# Reviewing nanobody variants against a DUF4296 protein

The starting design was a 120-residue nanobody set against a mostly helical surface of a DUF4296 domain-containing protein from Cytophagales. All structures and binding outcomes here were computed, not measured.

Target: MKKLKLIIPIVIFLVSCGKNKLPEGILDEDKMVSVLIDIHIAEGLVSTLPINYDSSRTMYPMFENEVFRKHNVADSVFHRSLEYYLANPRIIDRIYARTIDSLNVIEKSGNTKETDDLPQ

Starting nanobody: QWQLVESGGGLVQAGGSLRLSCTASGFTSRPLAMGWYRQTAGNEREWVALIIINGIIWYADSVKGRFTISRDNAKNTVYLQMNSLKPEDTAVYYCTALVLDRGGGWVLYWGQGTPVTVSS

The two are predicted to dock like this:
Amino acid sequence: MKKLKLIIPIVIFLVSCGKNKLPEGILDEDKMVSVLIDIHIAEGLVSTLPINYDSSRTMYPMFENEVFRKHNVADSVFHRSLEYYLANPRIIDRIYARTIDSLNVIEKSGNTKETDDLPQ
Amino acid sequence: QWQLVESGGGLVQAGGSLRLSCTASGFTSRPLAMGWYRQTAGNEREWVALIIINGIIWYADSVKGRFTISRDNAKNTVYLQMNSLKPEDTAVYYCTALVLDRGGGWVLYWGQGTPVTVSS
């Protein structure tokens, strides 16, 4: 079968012409970053808390679920979205870079209190 | 480097209330999470309540509905309002603070503890 690929250019264009860039039920990058910020903090908590017999195995899902609840995101939607973005290294690298940058900004804006930036 | 200064502990009758506070001071990084642990005589330390910088909160089941954690990010201070206290709440209460260090690792800091005694 010699791949009558005469339509390959057209098929590529048709794939590119999707009405939105994301399949239904996939979080956009901005939302992914906002959820990932809180997920990373929750992971930091669980990884640094002293032992509690097997509690860390129980605690992480509980912590993760509260992050999802606060963001109005179902667990399955977040994980499916993460799998979607993991399939493209450039996009997932950008998402993680944005997440790390945001963590640093949040930490600085609250910690350099010499310039009074009270939340209100 | 970090100093965590706890206050508000003491002796109280069952059914009473106490308000613990803890201030993180002396350093350039703001805690991305703060919280409370407690240790009863002869037992392991257990987590009580945790709050991250954007306000997501976790409570241990034993204190849900009776304890309320809050934080003042401008003062790097965390509070634990303890209502409907029971003798089982008698413990040394420890403040904790989670910081992201310059190397991108998580570090958990501990206060010295403040004793709470709930008499029947």

Numbering runs sequentially along each chain, without an antibody scheme. The binder's Leu32, Ala33, Leu98 and Trp106 lay along the target helix bearing Ile41, Gly44 and Leu45. Its Trp47, Leu50 and Trp58 gathered around target Phe63, while CDR1 reached target Glu107. Each step was compared with the baseline, the best design up to that point.

## Step 1: Leu98→Phe

In CDR3, Leu98 touched target Gly44, Leu45 and Thr48. After Leu98→Phe, predicted affinity was far lower, and the edit was dropped. The ring traded target Gly44 for Leu49, and binder Trp106 traded target His40 for Thr48, suggesting too much bulk against the helix.

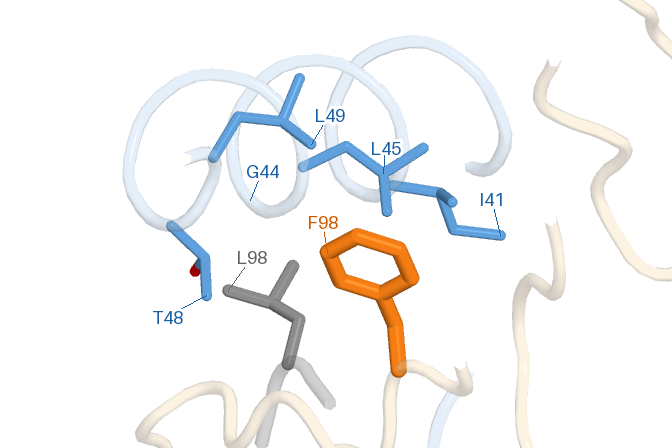
Leu98→Phe near target Gly44, Leu45, Thr48 and Leu49, with the old side chain gray, the new one orange and target residues blue. Dashes in these pictures mark polar contacts in a single prediction; the discussion ignores those that don't recur across predictions.

## Step 2: Ser29→Tyr

Ser29 in CDR1 met target Glu107 and made a backbone hydrogen bond to target Asn111. Ser29→Tyr seemed to enhance predicted affinity and entered the baseline. Tyrosine kept the Glu107 contact but lost the bond, so the contacts did not explain the gain.

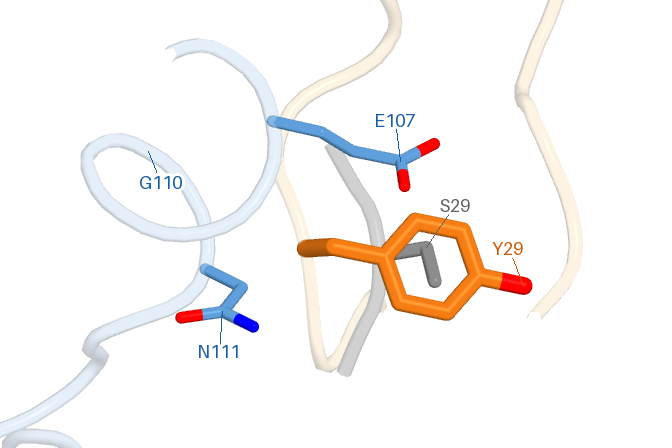
Ser29→Tyr beside target Glu107, Gly110 and Asn111.

## Step 3: Ile52→Trp

Ile52 in CDR2 rested against target Asp38 and Ile41. With tryptophan there, affinity was expected to decrease sharply. The binder moved, Trp52 met target Met59 and Phe63 instead, and contacts with target Leu49, Met62 and Ile106 were lost elsewhere. The indole was probably too large for the original site.

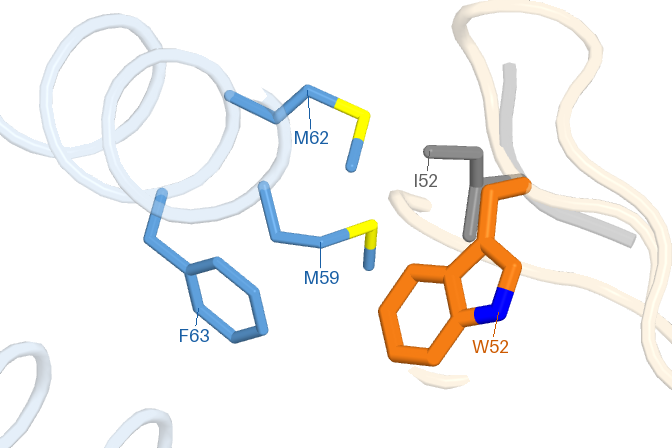
Ile52→Trp near target Met59, Met62 and Phe63, with the old binder laid onto the new pose.

## Step 4: Thr28→Leu

Thr28 in CDR1 only grazed target Asn111 and Thr112. My read on the prediction for Thr28→Leu was probably no real difference, and threonine stayed. Leucine found no lasting contact, as suited a peripheral position.

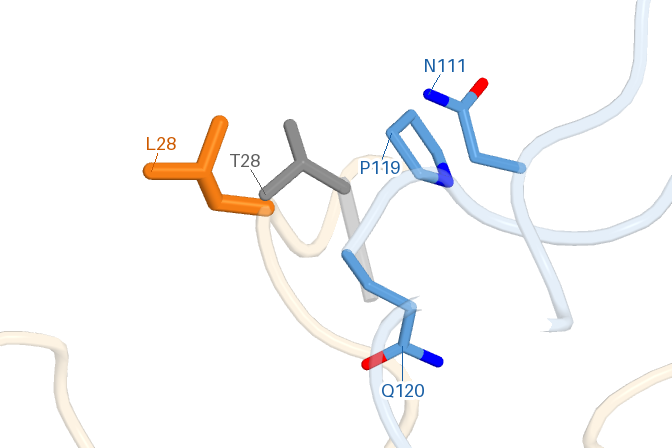
Thr28→Leu with target Asn111, Pro119 and Gln120.

## Step 5: Ala33→Leu

Ala33 in CDR1 sat against target Leu45. Upon Ala33→Leu, the complex was predicted to form far less readily. The variant could not be placed reliably; perhaps the space held little more than a methyl group.

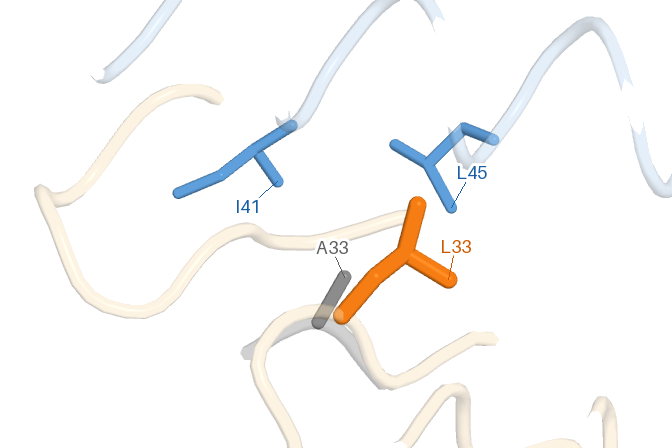
Ala33→Leu near target Ile41 and Leu45, with the variant laid onto the earlier design's pose.

## Step 6: Leu32→Ile

Leu32 in CDR1 bridged target Ile41, Ile106 and Glu107. After Leu32→Ile, modelled affinity was much lower. Isoleucine lost Ile106, while binder Ile52 and Trp58 lost target Asp38 and Val67, respectively. Branching nearer the backbone apparently fitted poorly despite similar hydrophobicity.

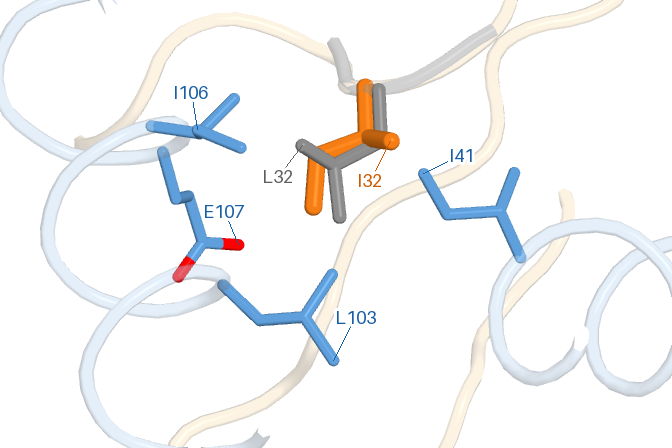
Leu32→Ile among target Ile41, Leu103, Ile106 and Glu107.

## Step 7: Leu32→Phe, Leu100→Asp, Leu108→Ile

Alongside the bridging Leu32, CDR3's Leu100 made a backbone hydrogen bond to target Glu107, and its Leu108 touched target Thr48. With all three replaced, affinity was expected to fall steeply. No dependable pose emerged. Crowding at position 32 or repulsion between Asp100 and target Glu107 was plausible, but neither was isolated.

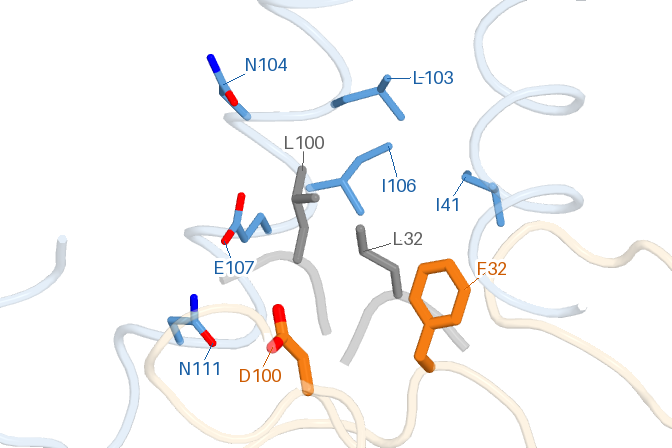
Leu32→Phe and Leu100→Asp near target Ile41, Leu103, Ile106 and Glu107.

## Step 8: Ile52→Thr, Ile53→Tyr

In CDR2, Ile52 contacted target Asp38 and Ile41, and Ile53 contacted target Ile106. The paired edits seemed to raise predicted affinity and were carried forward. Thr52 kept only Ile41, Tyr53 spanned Ile41 and Ile106, and binder Leu100 gained target Leu103. The smaller residue may have made room for the ring, though their contributions could not be separated.

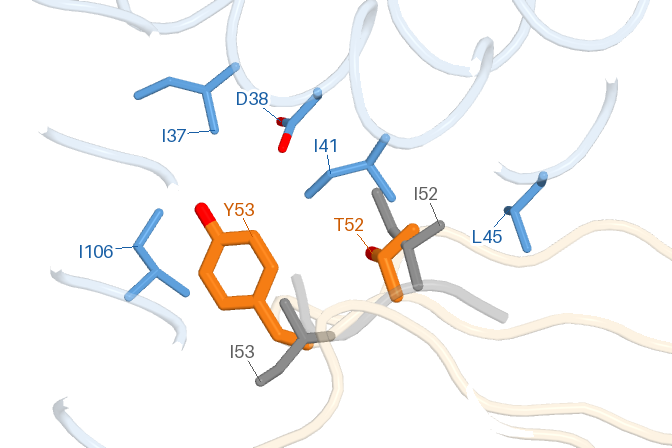
Ile52→Thr and Ile53→Tyr with target Asp38, Ile41 and Ile106.

## Step 9: Thr52→Ser, Tyr53→Ile, Trp58→Leu

Thr52 and Tyr53 together covered target Ile41 and Ile106. Trp58 lay against target Ala42, Leu45, Phe63, Glu66 and Val67 and hydrogen-bonded to the Phe63 backbone. I read the prediction for these edits as a probable loss in affinity.

In an altered pose, Ser52 scarcely reached Ile41, Ile53 kept only Ile106, and Leu58 met target Met62, Phe63 and Glu66 without the hydrogen bond. Shrinking all three side chains likely left the surface less well filled.

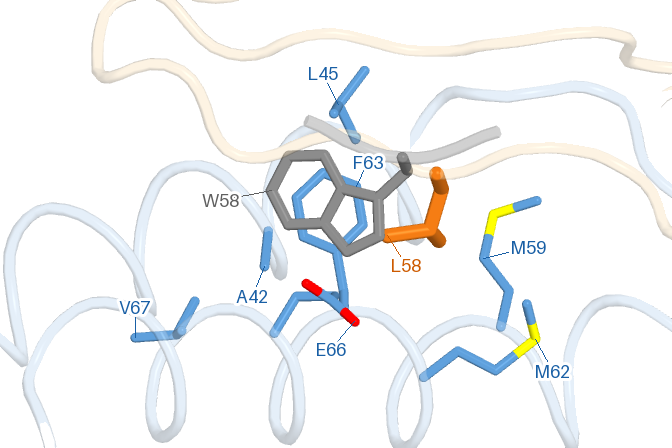
Trp58→Leu with target Ala42, Leu45, Met62, Phe63, Glu66 and Val67.

## Step 10: Arg30→Val, Leu98→Val, Leu108→Phe

Arg30 shared a backbone-to-backbone hydrogen bond with target Glu107, Leu98 touched target Gly44 and Leu45, and Leu108 touched target Thr48. Upon these edits, the modelled complex formed less readily. Val30 lost the bond and only brushed target Ile106, Val98 lost Gly44, and Phe108 retained Thr48. The missing bond may have mattered, but no single edit could be blamed.

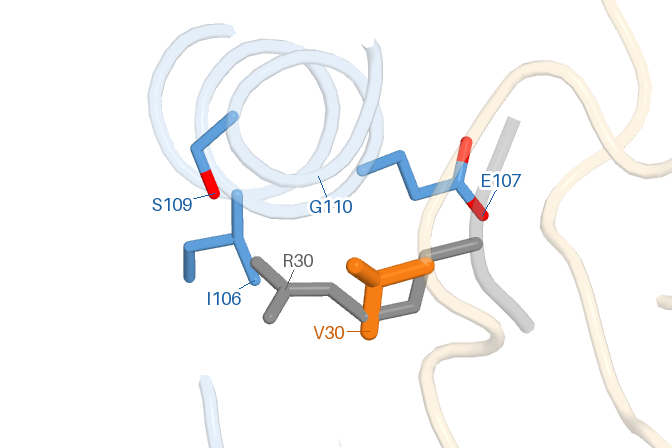
Arg30→Val beside target Ile106, Glu107, Ser109 and Gly110.

## Step 11: Arg30→Lys, Ile57→Ala, Trp58→Leu

Arg30 bonded to the target's Glu107 backbone, Ile57 skimmed target Glu66, and Trp58 filled the patch around target Phe63. After these edits, computed affinity was far lower. Lys30 and Ala57 largely kept the old interactions, but the binder repositioned, and Leu58 held only target Met62 and Phe63. As in step 9, losing the indole and its hydrogen bond was a likely but unproven cause.

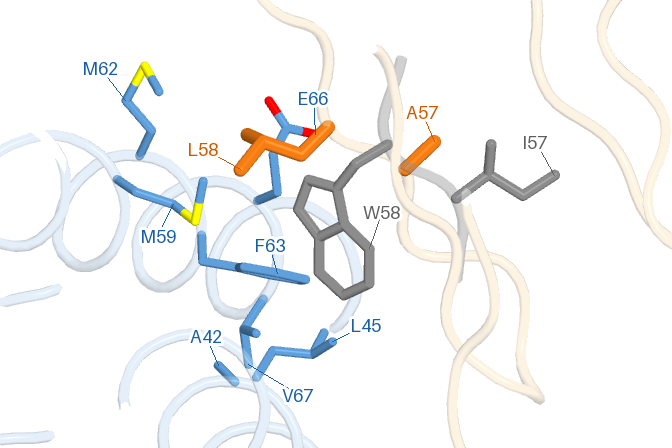
Trp58→Leu and Ile57→Ala near target Met62, Phe63, Glu66 and Val67.

## Step 12: Leu98→Asn

Leu98 still lay against target Gly44 and Leu45. With asparagine there, affinity was expected to stay put, and the baseline kept leucine. Asn98 retained Leu45 and hydrogen-bonded to target Thr48, which perhaps offset the lost Gly44 contact.

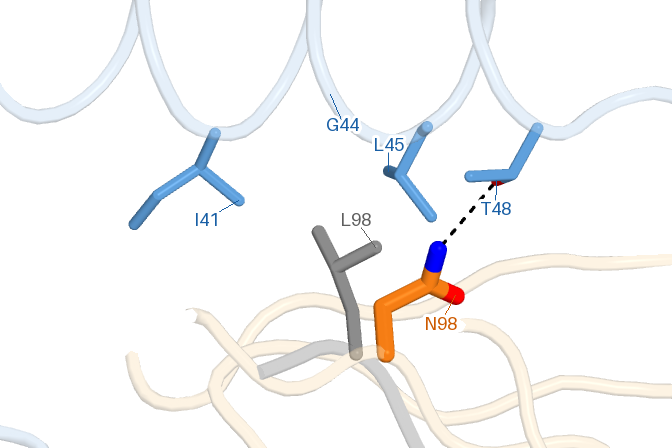
Leu98→Asn with target Gly44, Leu45 and Thr48.

## Step 13: Arg30→Lys

Arg30 held target Glu107 through its backbone. Arg30→Lys alone seemed to leave predicted affinity intact and was not adopted. Although the pose changed, lysine preserved the bond and touched target Gly110. A main-chain bond presumably had no need of arginine's particular tip.

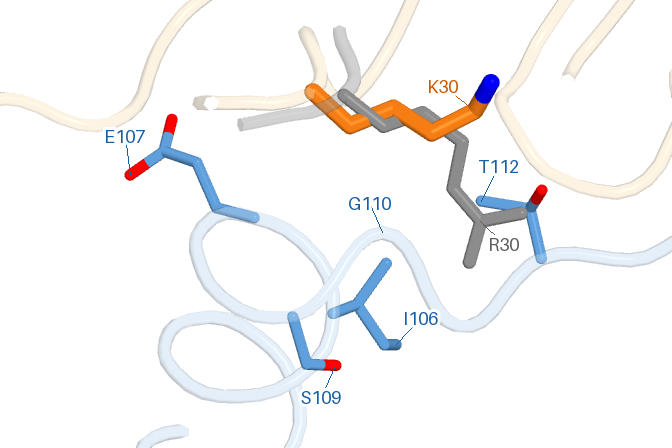
Arg30→Lys beside target Glu107, Ser109 and Gly110.

## Step 14: Trp106→Asn

Trp106 in CDR3 covered target His40, Ile41 and Gly44. My read on Trp106→Asn was a probable loss in modelled affinity. Asparagine kept Gly44 and hydrogen-bonded to His40 but lost Ile41, while binder Trp58 lost target Val67. A polar bond apparently could not replace the broad ring.

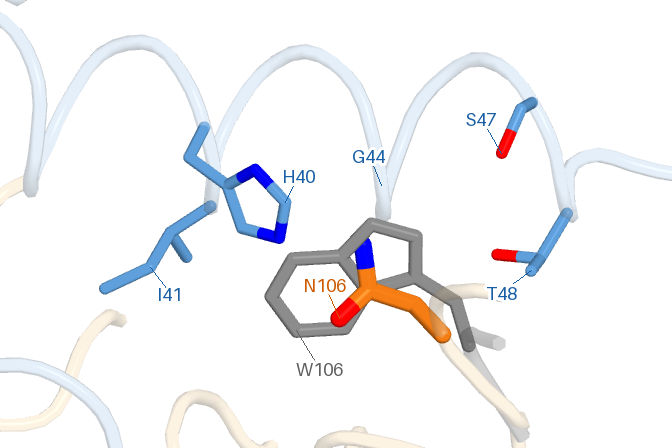
Trp106→Asn with target His40, Ile41 and Gly44.

## Step 15: Tyr29→Ser, Leu98→Asn, Leu100→Arg

Tyr29 touched target Glu107, and Leu98 touched target Gly44 and Leu45. Leu100 met target Leu103 and made a backbone bond to Glu107. Upon these edits, the complex was predicted to form more readily, and all three entered the baseline.

Ser29 hardly reached the target, and Asn98 again bonded to target Thr48. Arg100 lay along target Leu103, hydrogen-bonded to target Asn104 and formed a salt bridge with Glu107. Those contacts offered a plausible explanation, since Asn98 alone had been neutral, but Arg100 was never tested separately.

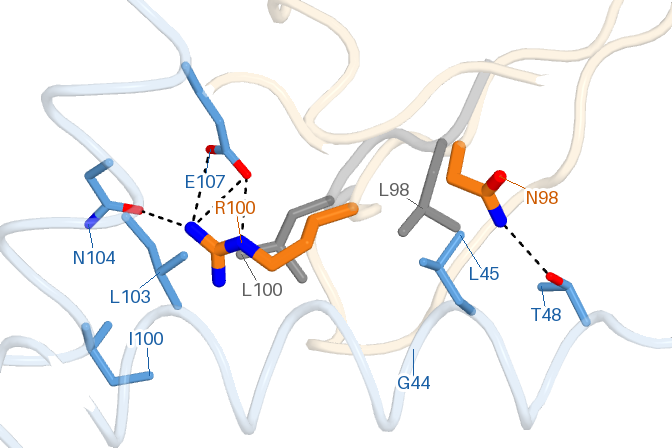
Leu100→Arg and Leu98→Asn with target Leu45, Thr48, Leu103, Asn104 and Glu107.

## Step 16: Ser29→Lys

Ser29 now only brushed target Glu107. After Ser29→Lys, predicted affinity was about the same, and serine remained. Lysine leaned on Glu107 without forming a salt bridge, apparently adding little.

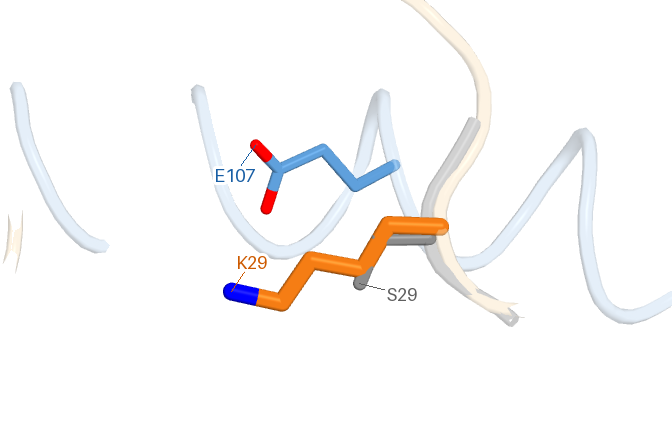
Ser29→Lys beside target Glu107.

## Step 17: Leu32→Tyr, Arg100→Lys

Leu32 joined target Ile41, Ile106 and Glu107, while Arg100 engaged target Leu103, Asn104 and Glu107. With both replaced, affinity was expected to decrease.

Tyr32 added hydrogen bonds to Glu107 and the Leu103 backbone. However, Lys100 exchanged arginine's whole network for a bond to target His40, and binder Thr52 lost target Ile41. The new bonds seemingly did not cover those losses.

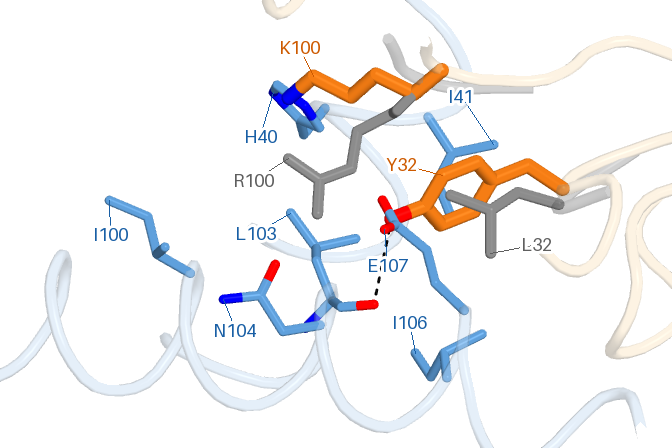
Leu32→Tyr and Arg100→Lys among target His40, Ile41, Leu103, Asn104 and Glu107.

## Step 18: Ser29→Asn

Ser29 remained at the fringe of target Glu107. I read Ser29→Asn as probably making no real difference to computed affinity, and the baseline stood. Like lysine, asparagine contacted Glu107, suggesting that this contact alone was worth little.

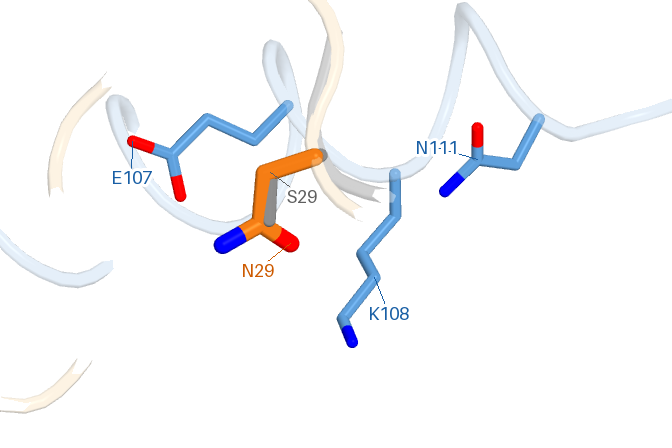
Ser29→Asn with target Glu107, Lys108 and Asn111.

## The resulting design

The best design came from step 15 and differed from the start by Ile52→Thr, Ile53→Tyr, Leu98→Asn and Leu100→Arg. It was predicted to bind far better than the start, with a confidently modelled interface.

Final nanobody: QWQLVESGGGLVQAGGSLRLSCTASGFTSRPLAMGWYRQTAGNEREWVALITYNGIIWYADSVKGRFTISRDNAKNTVYLQMNSLKPEDTAVYYCTANVRDRGGGWVLYWGQGTPVTVSS

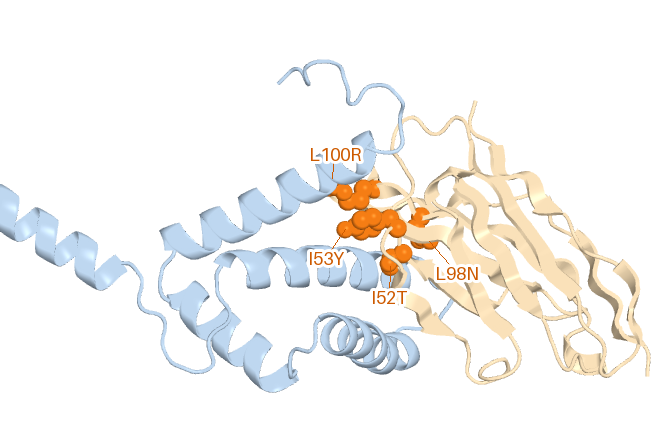
The final complex, with the target pale blue, the binder pale orange and side chains that differ from the start as orange spheres.

## What the predictions favored

The predictions favored a closely fitted hydrophobic core. Binder Trp58, supported by Trp47 and Leu50, covered the target's Phe63 patch, while binder Trp106 lay over target Ile41 and Gly44. Binder Leu32 and Tyr53 linked target Ile41 to Ile106, with compact Thr52 alongside.

Around that core, the favored design paired binder Arg100 with target Asn104 and Glu107, binder Asn54 with target Asp38, and the Arg30 backbone with that of target Glu107. Binder position 98 accepted leucine or asparagine. Positions 28 and 29 were tolerant, although Tyr29 helped in the starting design.

The predictions disfavored extra bulk at binder positions 33, 52 and 98, and every variant that replaced Leu32, Trp58 or Trp106 fared worse. New hydrogen bonds did not reliably compensate for disturbed packing.